# Side-chain edits in a minibinder against a BLUF domain-containing protein

The site on this BLUF domain-containing protein from Alphaproteobacteria mixes nonpolar surface with charged and polar groups, spread over helices and neighbouring strands. A binder faces the problem of covering the nonpolar parts without leaving polar groups buried and unpaired.

Target sequence: MLFRIIYSSRITRFLSRQELQELCHRASERNRRDNITGLFLCDGVRFLQAIEGEREVVEALMHRIGRDDRHTNISYAYRGFVTDREFPDWSMQEPFGPGDDPTIFVQKVGIDVQNVSNPHLQAQFIGFARLAASSKSRI

Starting sequence of the 74-residue binder: LFDKNYPPLSQIDFSEFDEIVEDNKSAEELYKEAEKFYNEGKYLQSLFVFFYIFFDYGDDNMEKYMKELEEKVQ

Here is the predicted structure of the unmutated complex.
């Protein structure tokens, strides 16, 4: 049996594209070794991540995530056993930030979740992208 | 988990959700909108509004709500 955690959190400080790229590279390398799959989104204000794998491995990763000072206010949307993975690999969408086209971000997230069979999981990630697009257009 | 009665997300009209997001509603107003969708049987639209609440306000009840929706779609 596999375990899935889905959480959202608030970013505590500005993270440059280079910092997020380095985070992505280290996370991807570790997650591949640990057989963790999922999707990680950042809109410049919030993180949203799904992680899937063996329970003890996923919980250990979540403990490290919880101690990371780049974010705070972790809230869980899901923690539980699942029968199958929804993501083939662990990936991070290119971060959305100032000057980026919000419609492109929504489209890319839609592609990332297009093969997700759980409609609630799809909706959560698409809803994040649409909220991010709307927040960018506010003054 | 997937309910055969849910349309594919590519076919869902998100205009009602996009309007709610653009309107700067309070958390209380958003809960009322989510309940309205739920009572109308628009479970995905209700879920989108709860995700909005969750992302902005950190709703501790999201796990319970997700489980309730999964029960409804079976």
């Amino acid at each position: 049996m596999l375990f899935r955690i889905i959480y959202s959190s608030r970013i505590t400080r500005f993270l440059s594209r280079q910092e997020l790229q380095e985070l992505c590279h280290r996370a991807s390398e570790r997650n591949r070794r640990d057989n963790i799959t999922g999707l990680f989104l950042c809109d410049g204000v919030r993180f949203l991540q799904a992680i899937e794998g063996e329970r003890e491995v996923v919980e250990a990763l979540m403990h490290r995530i919880g101690r990371d000072d780049r974010h705070t206010n972790i809230s869980y949307a899901y923690r539980g056993f699942v029968t199958d993975r929804e993501f083939p690999d662990w990936s991070m969408q290119e971060p959305f930030g100032p000057g980026d086209d919000p419609t492109i971000f929504v489209q890319k997230v839609g592609i990332d979740v297009q093969n997700v069979s759980n409609p609630h999981l799809q909706a959560q990630f698409i809803g994040f992208a649409r909220l991010a697009a709307s927040s960018k257009s506010r003054i | 988990l997937f309910d055969k009665n849910y349309p594919p997300l590519s076919q869902i009209d998100f205009s009602e959700f996009d309007e709610i997001v653009e309107d700067n509603k309070s958390a209380e107003e958003l809960y009322k909108e989510a309940e309205k969708f739920y009572n109308e049987g628009k479970y995905l639209q209700s879920l989108f509004v709860f995700f909005y609440i969750f992302f902005d306000y950190g709703d501790d009840n999201m796990e319970k709500y997700m489980k309730e929706l999964e029960e409804k779609v079976q």

All structures and binding outcomes described here are computed, not measured. Each variant is built on and compared with the parent sequence, meaning the best design up to that point. Edited positions always belong to the binder.

## L9Y, F54L and M62R

Loop residue L9 contacts target Q122 and I126, F54 in helix 3 covers target strand residues S8 and S75 to A77, and M62 in helix 4 touches target A77. The variant's predicted affinity decreases sharply, and no reliable complex emerges. Crowding at 9, reduced strand coverage at 54 or the new charge at 62 could each contribute.

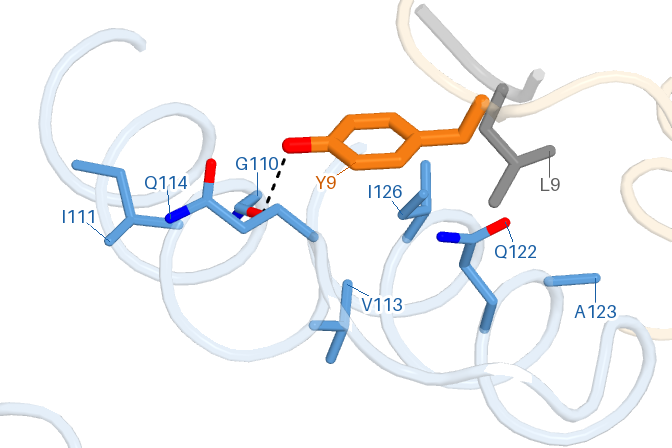
L9Y near target Q122 and I126, with the old side chain in gray, the new one in orange and target residues in blue. These views use one predicted model apiece and draw its polar contacts as dashes; only those that persist from model to model count as bonds in the text.

## V73I

V73, in helix 4, only grazes target H120. The modelled interaction benefits greatly, and V73I is carried forward. I73 rests against target N118 and P119, suggesting that its extra carbon bridges a small gap. Elsewhere, binder V21 reaches target S135, binder F48 meets target R130, and binder E70 hydrogen-bonds to target Y78.

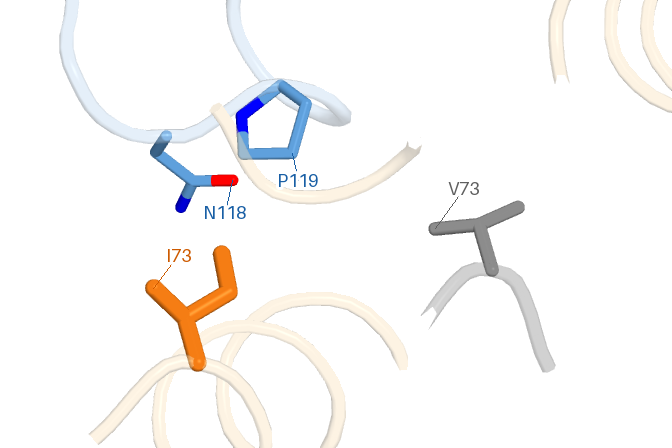
V73I beside target N118 and P119, with the old binder superposed on the new pose.

## F51Y

F51, in helix 3, lies against target A123 and Q124. Predicted binding by the F51Y variant falls far behind that of the parent sequence, and its placement is uncertain. In this setting, the added hydroxyl may lack room or a hydrogen-bond partner.

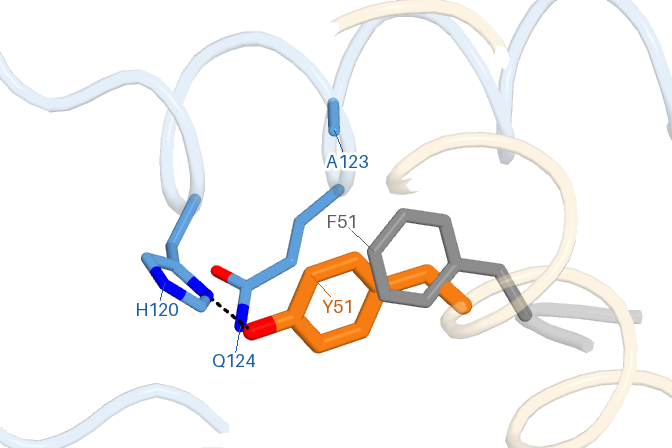
F51Y with target H120, A123 and Q124.

## D23K, F48M and F51Y

Loop residue D23 has no lasting target contact. In helix 3, F48 covers target A123, I126, G127 and R130, while F51 meets target A123 and Q124. The variant's computed affinity increases, and all three edits join the parent sequence.

The binder shifts on the target. M48 keeps its predecessor's contacts except R130, and Y51 hydrogen-bonds to target H120 and Q124. Binder Y6, L9 and F14 gain contact with target P119, Q122 and I126, respectively, while binder D18, V21 and M62 lose their links to target S134, S135 and A77. Because F51Y alone is unfavorable, its effect appears to depend on context. Flexible methionine may let the hydroxyl settle among partners, although a contribution from K23, still without a lasting contact, cannot be excluded.

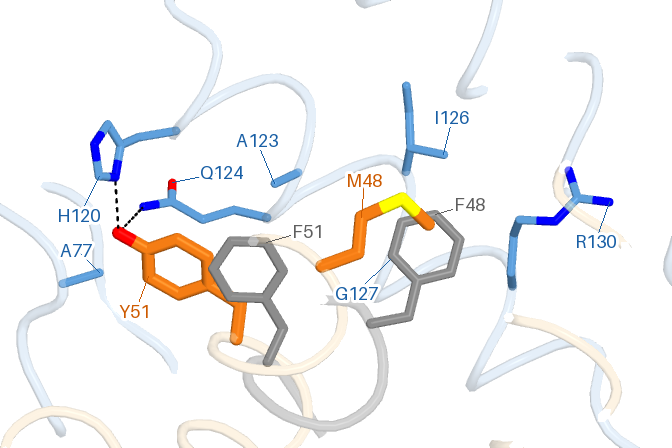
F48M and F51Y among target H120, A123, Q124, I126, G127 and R130.

## D59P

D59, in helix 4, makes marginal contact with target Y76. The predicted interaction benefits, and D59P is retained. P59 sits against target S75. Proline may help by stiffening the local backbone or by presenting an uncharged surface to the strand.

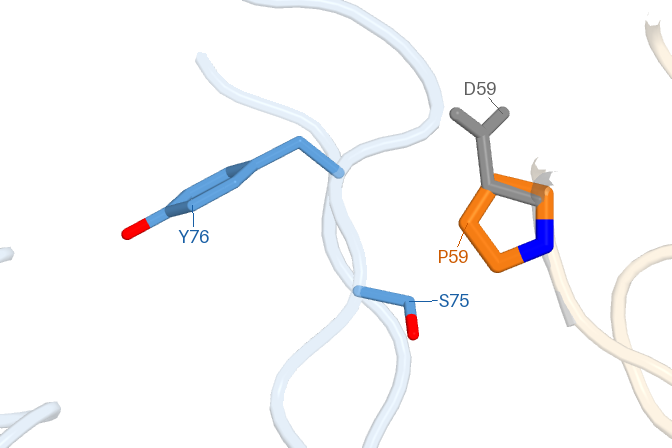
D59P next to target S75 and Y76.

## F2E, F17I and D56Y

Loop residue F2 brushes target P119 and H120, F17 in helix 1 lies over target G127 and R130, and D56 in helix 3 forms a salt bridge with target R46. Modelled binding trails that of the parent sequence by a wide margin.

E2 makes no stable contact, I17 touches target L131 instead, and Y56 contacts target R46 and F128 while hydrogen-bonding to target D43. Binder E22 leaves target S134 and S135 for R138. The new contacts probably do not repay the lost salt bridge and ring packing, but no single edit can be blamed.

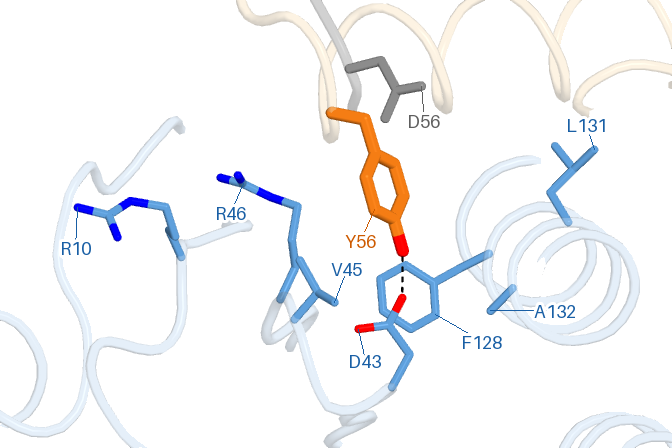
D56Y near target D43, R46 and F128.

## F14E, L44P and F55L

F14 in helix 1 contacts target I126 and R130. In helix 3, L44 touches target P119 and A123, and F55 nestles among target S8, R46, L48, Q124 and F128. Expected affinity drops steeply, with no well-defined pose. All three edits reduce nonpolar surface, and proline may also distort helix 3.

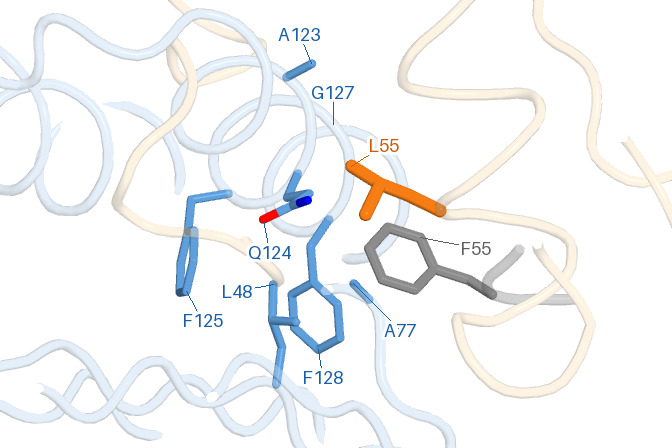
F55L near target L48, Q124 and F128, with the variant superposed on the earlier design's pose.

## S10G

S10 lies in a loop and does not consistently touch the target. The computed interaction is essentially unaffected, and the edit is not adopted. G10 likewise stays clear of the target, so this side chain probably contributes little.

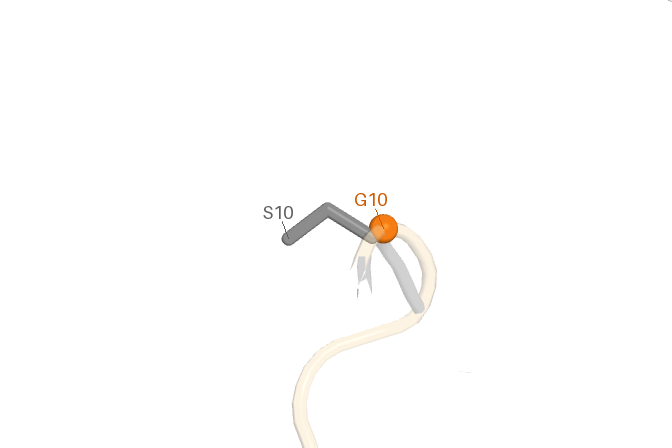
S10G, with no target residue close enough to be drawn.

## F17E

F17 covers target G127 and R130. Predicted binding by the F17E variant is far weaker than that of the parent sequence, and the complex cannot be placed reliably. Glycine leaves a flat patch on the target helix that plausibly suits a ring, whereas a carboxylate would be costly to bury there, even near an arginine.

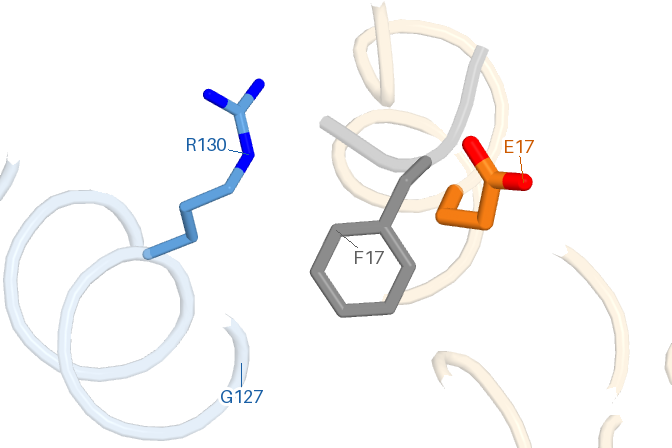
F17E beside target G127 and R130.

## E22D, L47T and F55R

E22 in helix 1 contacts target S134 and hydrogen-bonds to target S135. L47 in helix 3 touches target P119, H120 and A123, and F55 occupies the patch around target L48 and F128. Modelled affinity decreases greatly, and no dependable pose results. The shorter side chains may lose reach, and R55 would bring positive charge to a largely nonpolar patch beside target R46. This variant does not separate those effects.

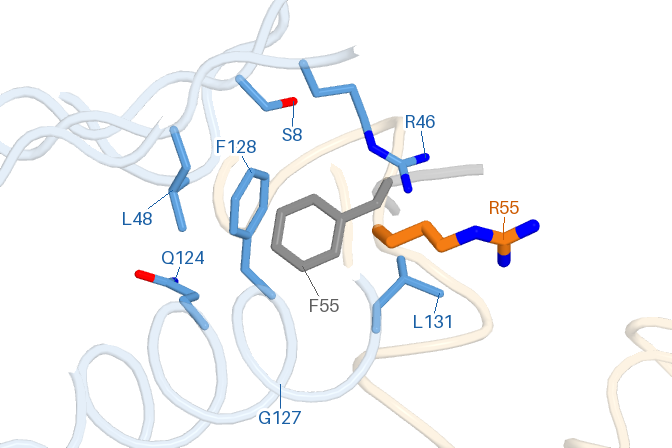
F55R among target R46, L48 and F128, with the variant overlaid on the earlier design's pose.

## F14E

F14, now edited alone, rests on target I126 and R130. The predicted interaction suffers severely. E14 forms a salt bridge with target R130 but gives up I126, and binder E22 loses its hold on target S134 and S135. An ion pair appears to be a poor substitute for nonpolar packing here.

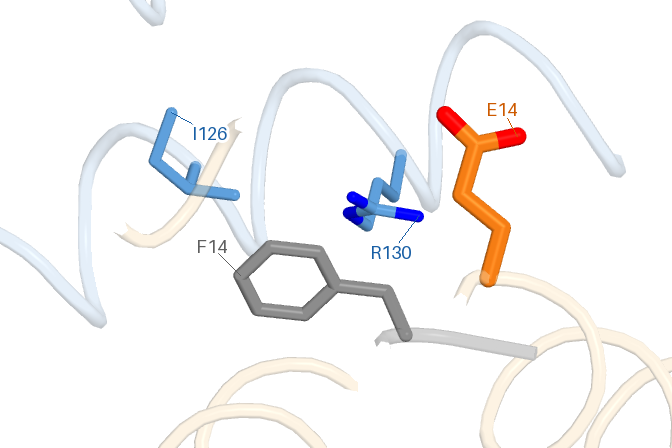
F14E with target I126 and R130.

## L47E

L47 sits against target P119, H120 and A123. Computed binding by the L47E variant trails that of the parent sequence. E47 hydrogen-bonds to target H120, but binder Y51 loses its bond to that histidine, and neither E47 nor binder L44 touches target P119. Glutamate seems to compete with Y51 while sacrificing nonpolar contact.

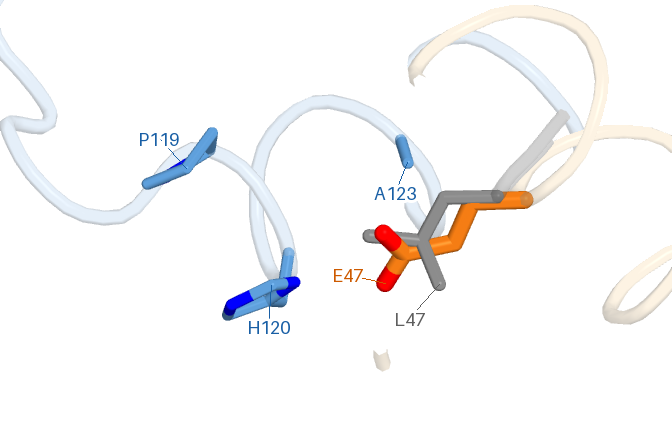
L47E near target P119, H120 and A123.

## F2S, F17R and K23D

F2 skims target P119 and H120, F17 covers target G127 and R130, and the backbone of K23 by now hydrogen-bonds to target K136. Predicted affinity decreases sharply, leaving the pose unresolved. Repulsion between binder R17 and target R130 is plausible, as is a penalty for losing the ring, but the other edits may contribute.

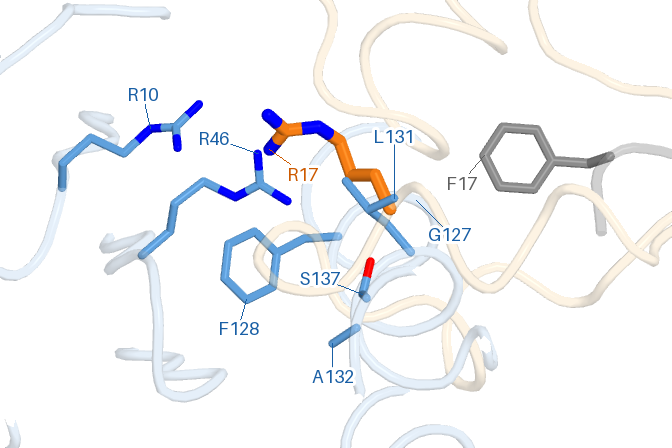
F17R near target G127, F128 and L131, with the variant superposed on the earlier design's pose.

## E22D

E22 touches target S134 and hydrogen-bonds to both the backbone and side chain of target S135. The modelled interaction suffers greatly, and no trustworthy pose is obtained. Aspartate keeps the charge but is one methylene shorter, which suggests that reach and geometry matter here.

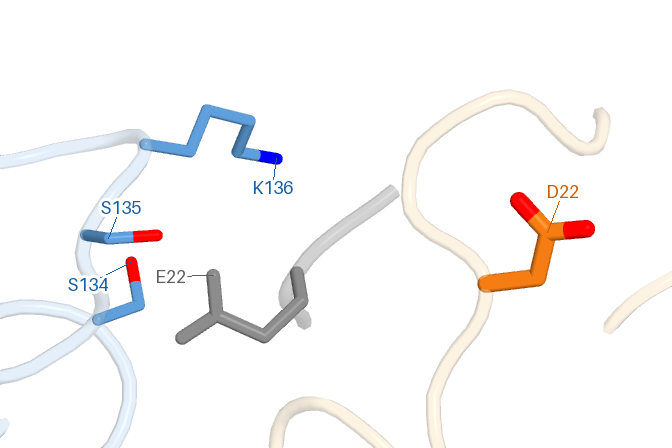
E22D beside target S134, S135 and K136, with the variant overlaid on the earlier design's pose.

## D18Y

D18, in helix 1, forms a salt bridge with target R130. Binding by the D18Y variant is expected to fall well short of that of the parent sequence. Y18 lies against target R130 and S134 without the charge pairing, while binder L9, F17 and E22 lose contact with target Q122, G127 and S134, respectively. The bulky ring may displace helix 1.

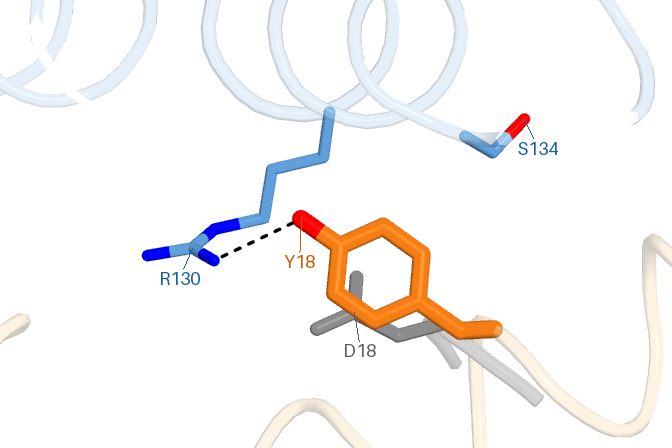
D18Y with target R130 and S134.

## Y52I

Y52, in helix 3, contacts target L131 and hydrogen-bonds to target K136. Predicted affinity is roughly maintained, and the parent sequence stays unchanged. I52 keeps the L131 contact without the hydrogen bond, and binder L44 loses touch with target P119. Nonpolar contact seems sufficient at position 52.

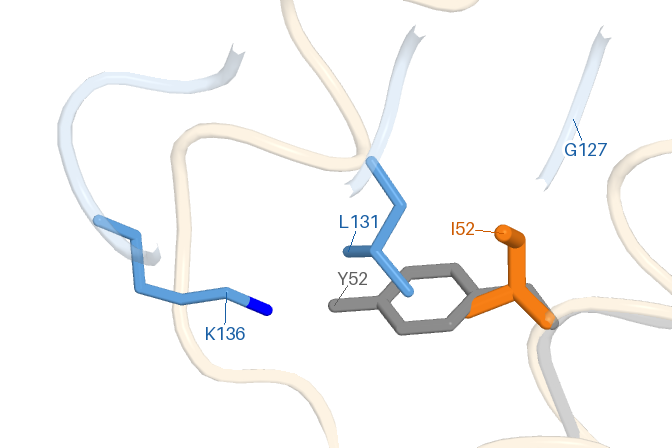
Y52I near target G127, L131 and K136.

## The best design and what the target favors

The best design carries D23K, F48M, F51Y, D59P and V73I. Its predicted binding far surpasses that of the starting sequence, and its interface is modelled with confidence.

Final sequence: LFDKNYPPLSQIDFSEFDEIVEKNKSAEELYKEAEKFYNEGKYLQSLMVFYYIFFDYGPDNMEKYMKELEEKIQ

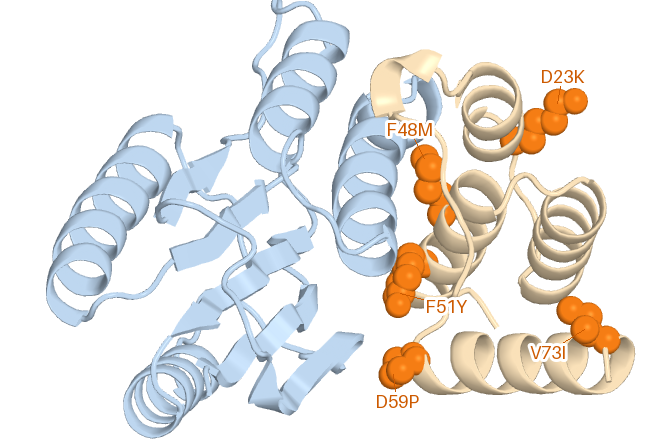
The whole final complex, with the target in pale blue, the binder in pale orange and side chains that differ from the start as orange spheres.

The predictions favor a nonpolar face against the target's helical stretch from P119 to L131. Binder F14 and F17 supply rings, L47 and M48 supply flexible nonpolar chains, and position 52 accepts tyrosine or isoleucine. Binder F54 and F55 extend this face onto the strands, although neither is edited in isolation. Proline is favored at 59 and isoleucine at 73, but I73 is not among the final contacts, so these do not explain its advantage.

Favored polar groups are precisely placed: binder D18 pairs with target R130, binder E22 reaches target S135, and, on less direct evidence, binder D56 suits target R46. Binder Y51 bonds to target H120 and Q124, but is favored only in the company of M48 and K23.

The predictions argue against glutamate at 14, 17 or 47, a shorter acid at 22 and a bulky ring at 18. At this site, a new salt bridge or hydrogen bond is not expected to compensate for disrupted nonpolar packing.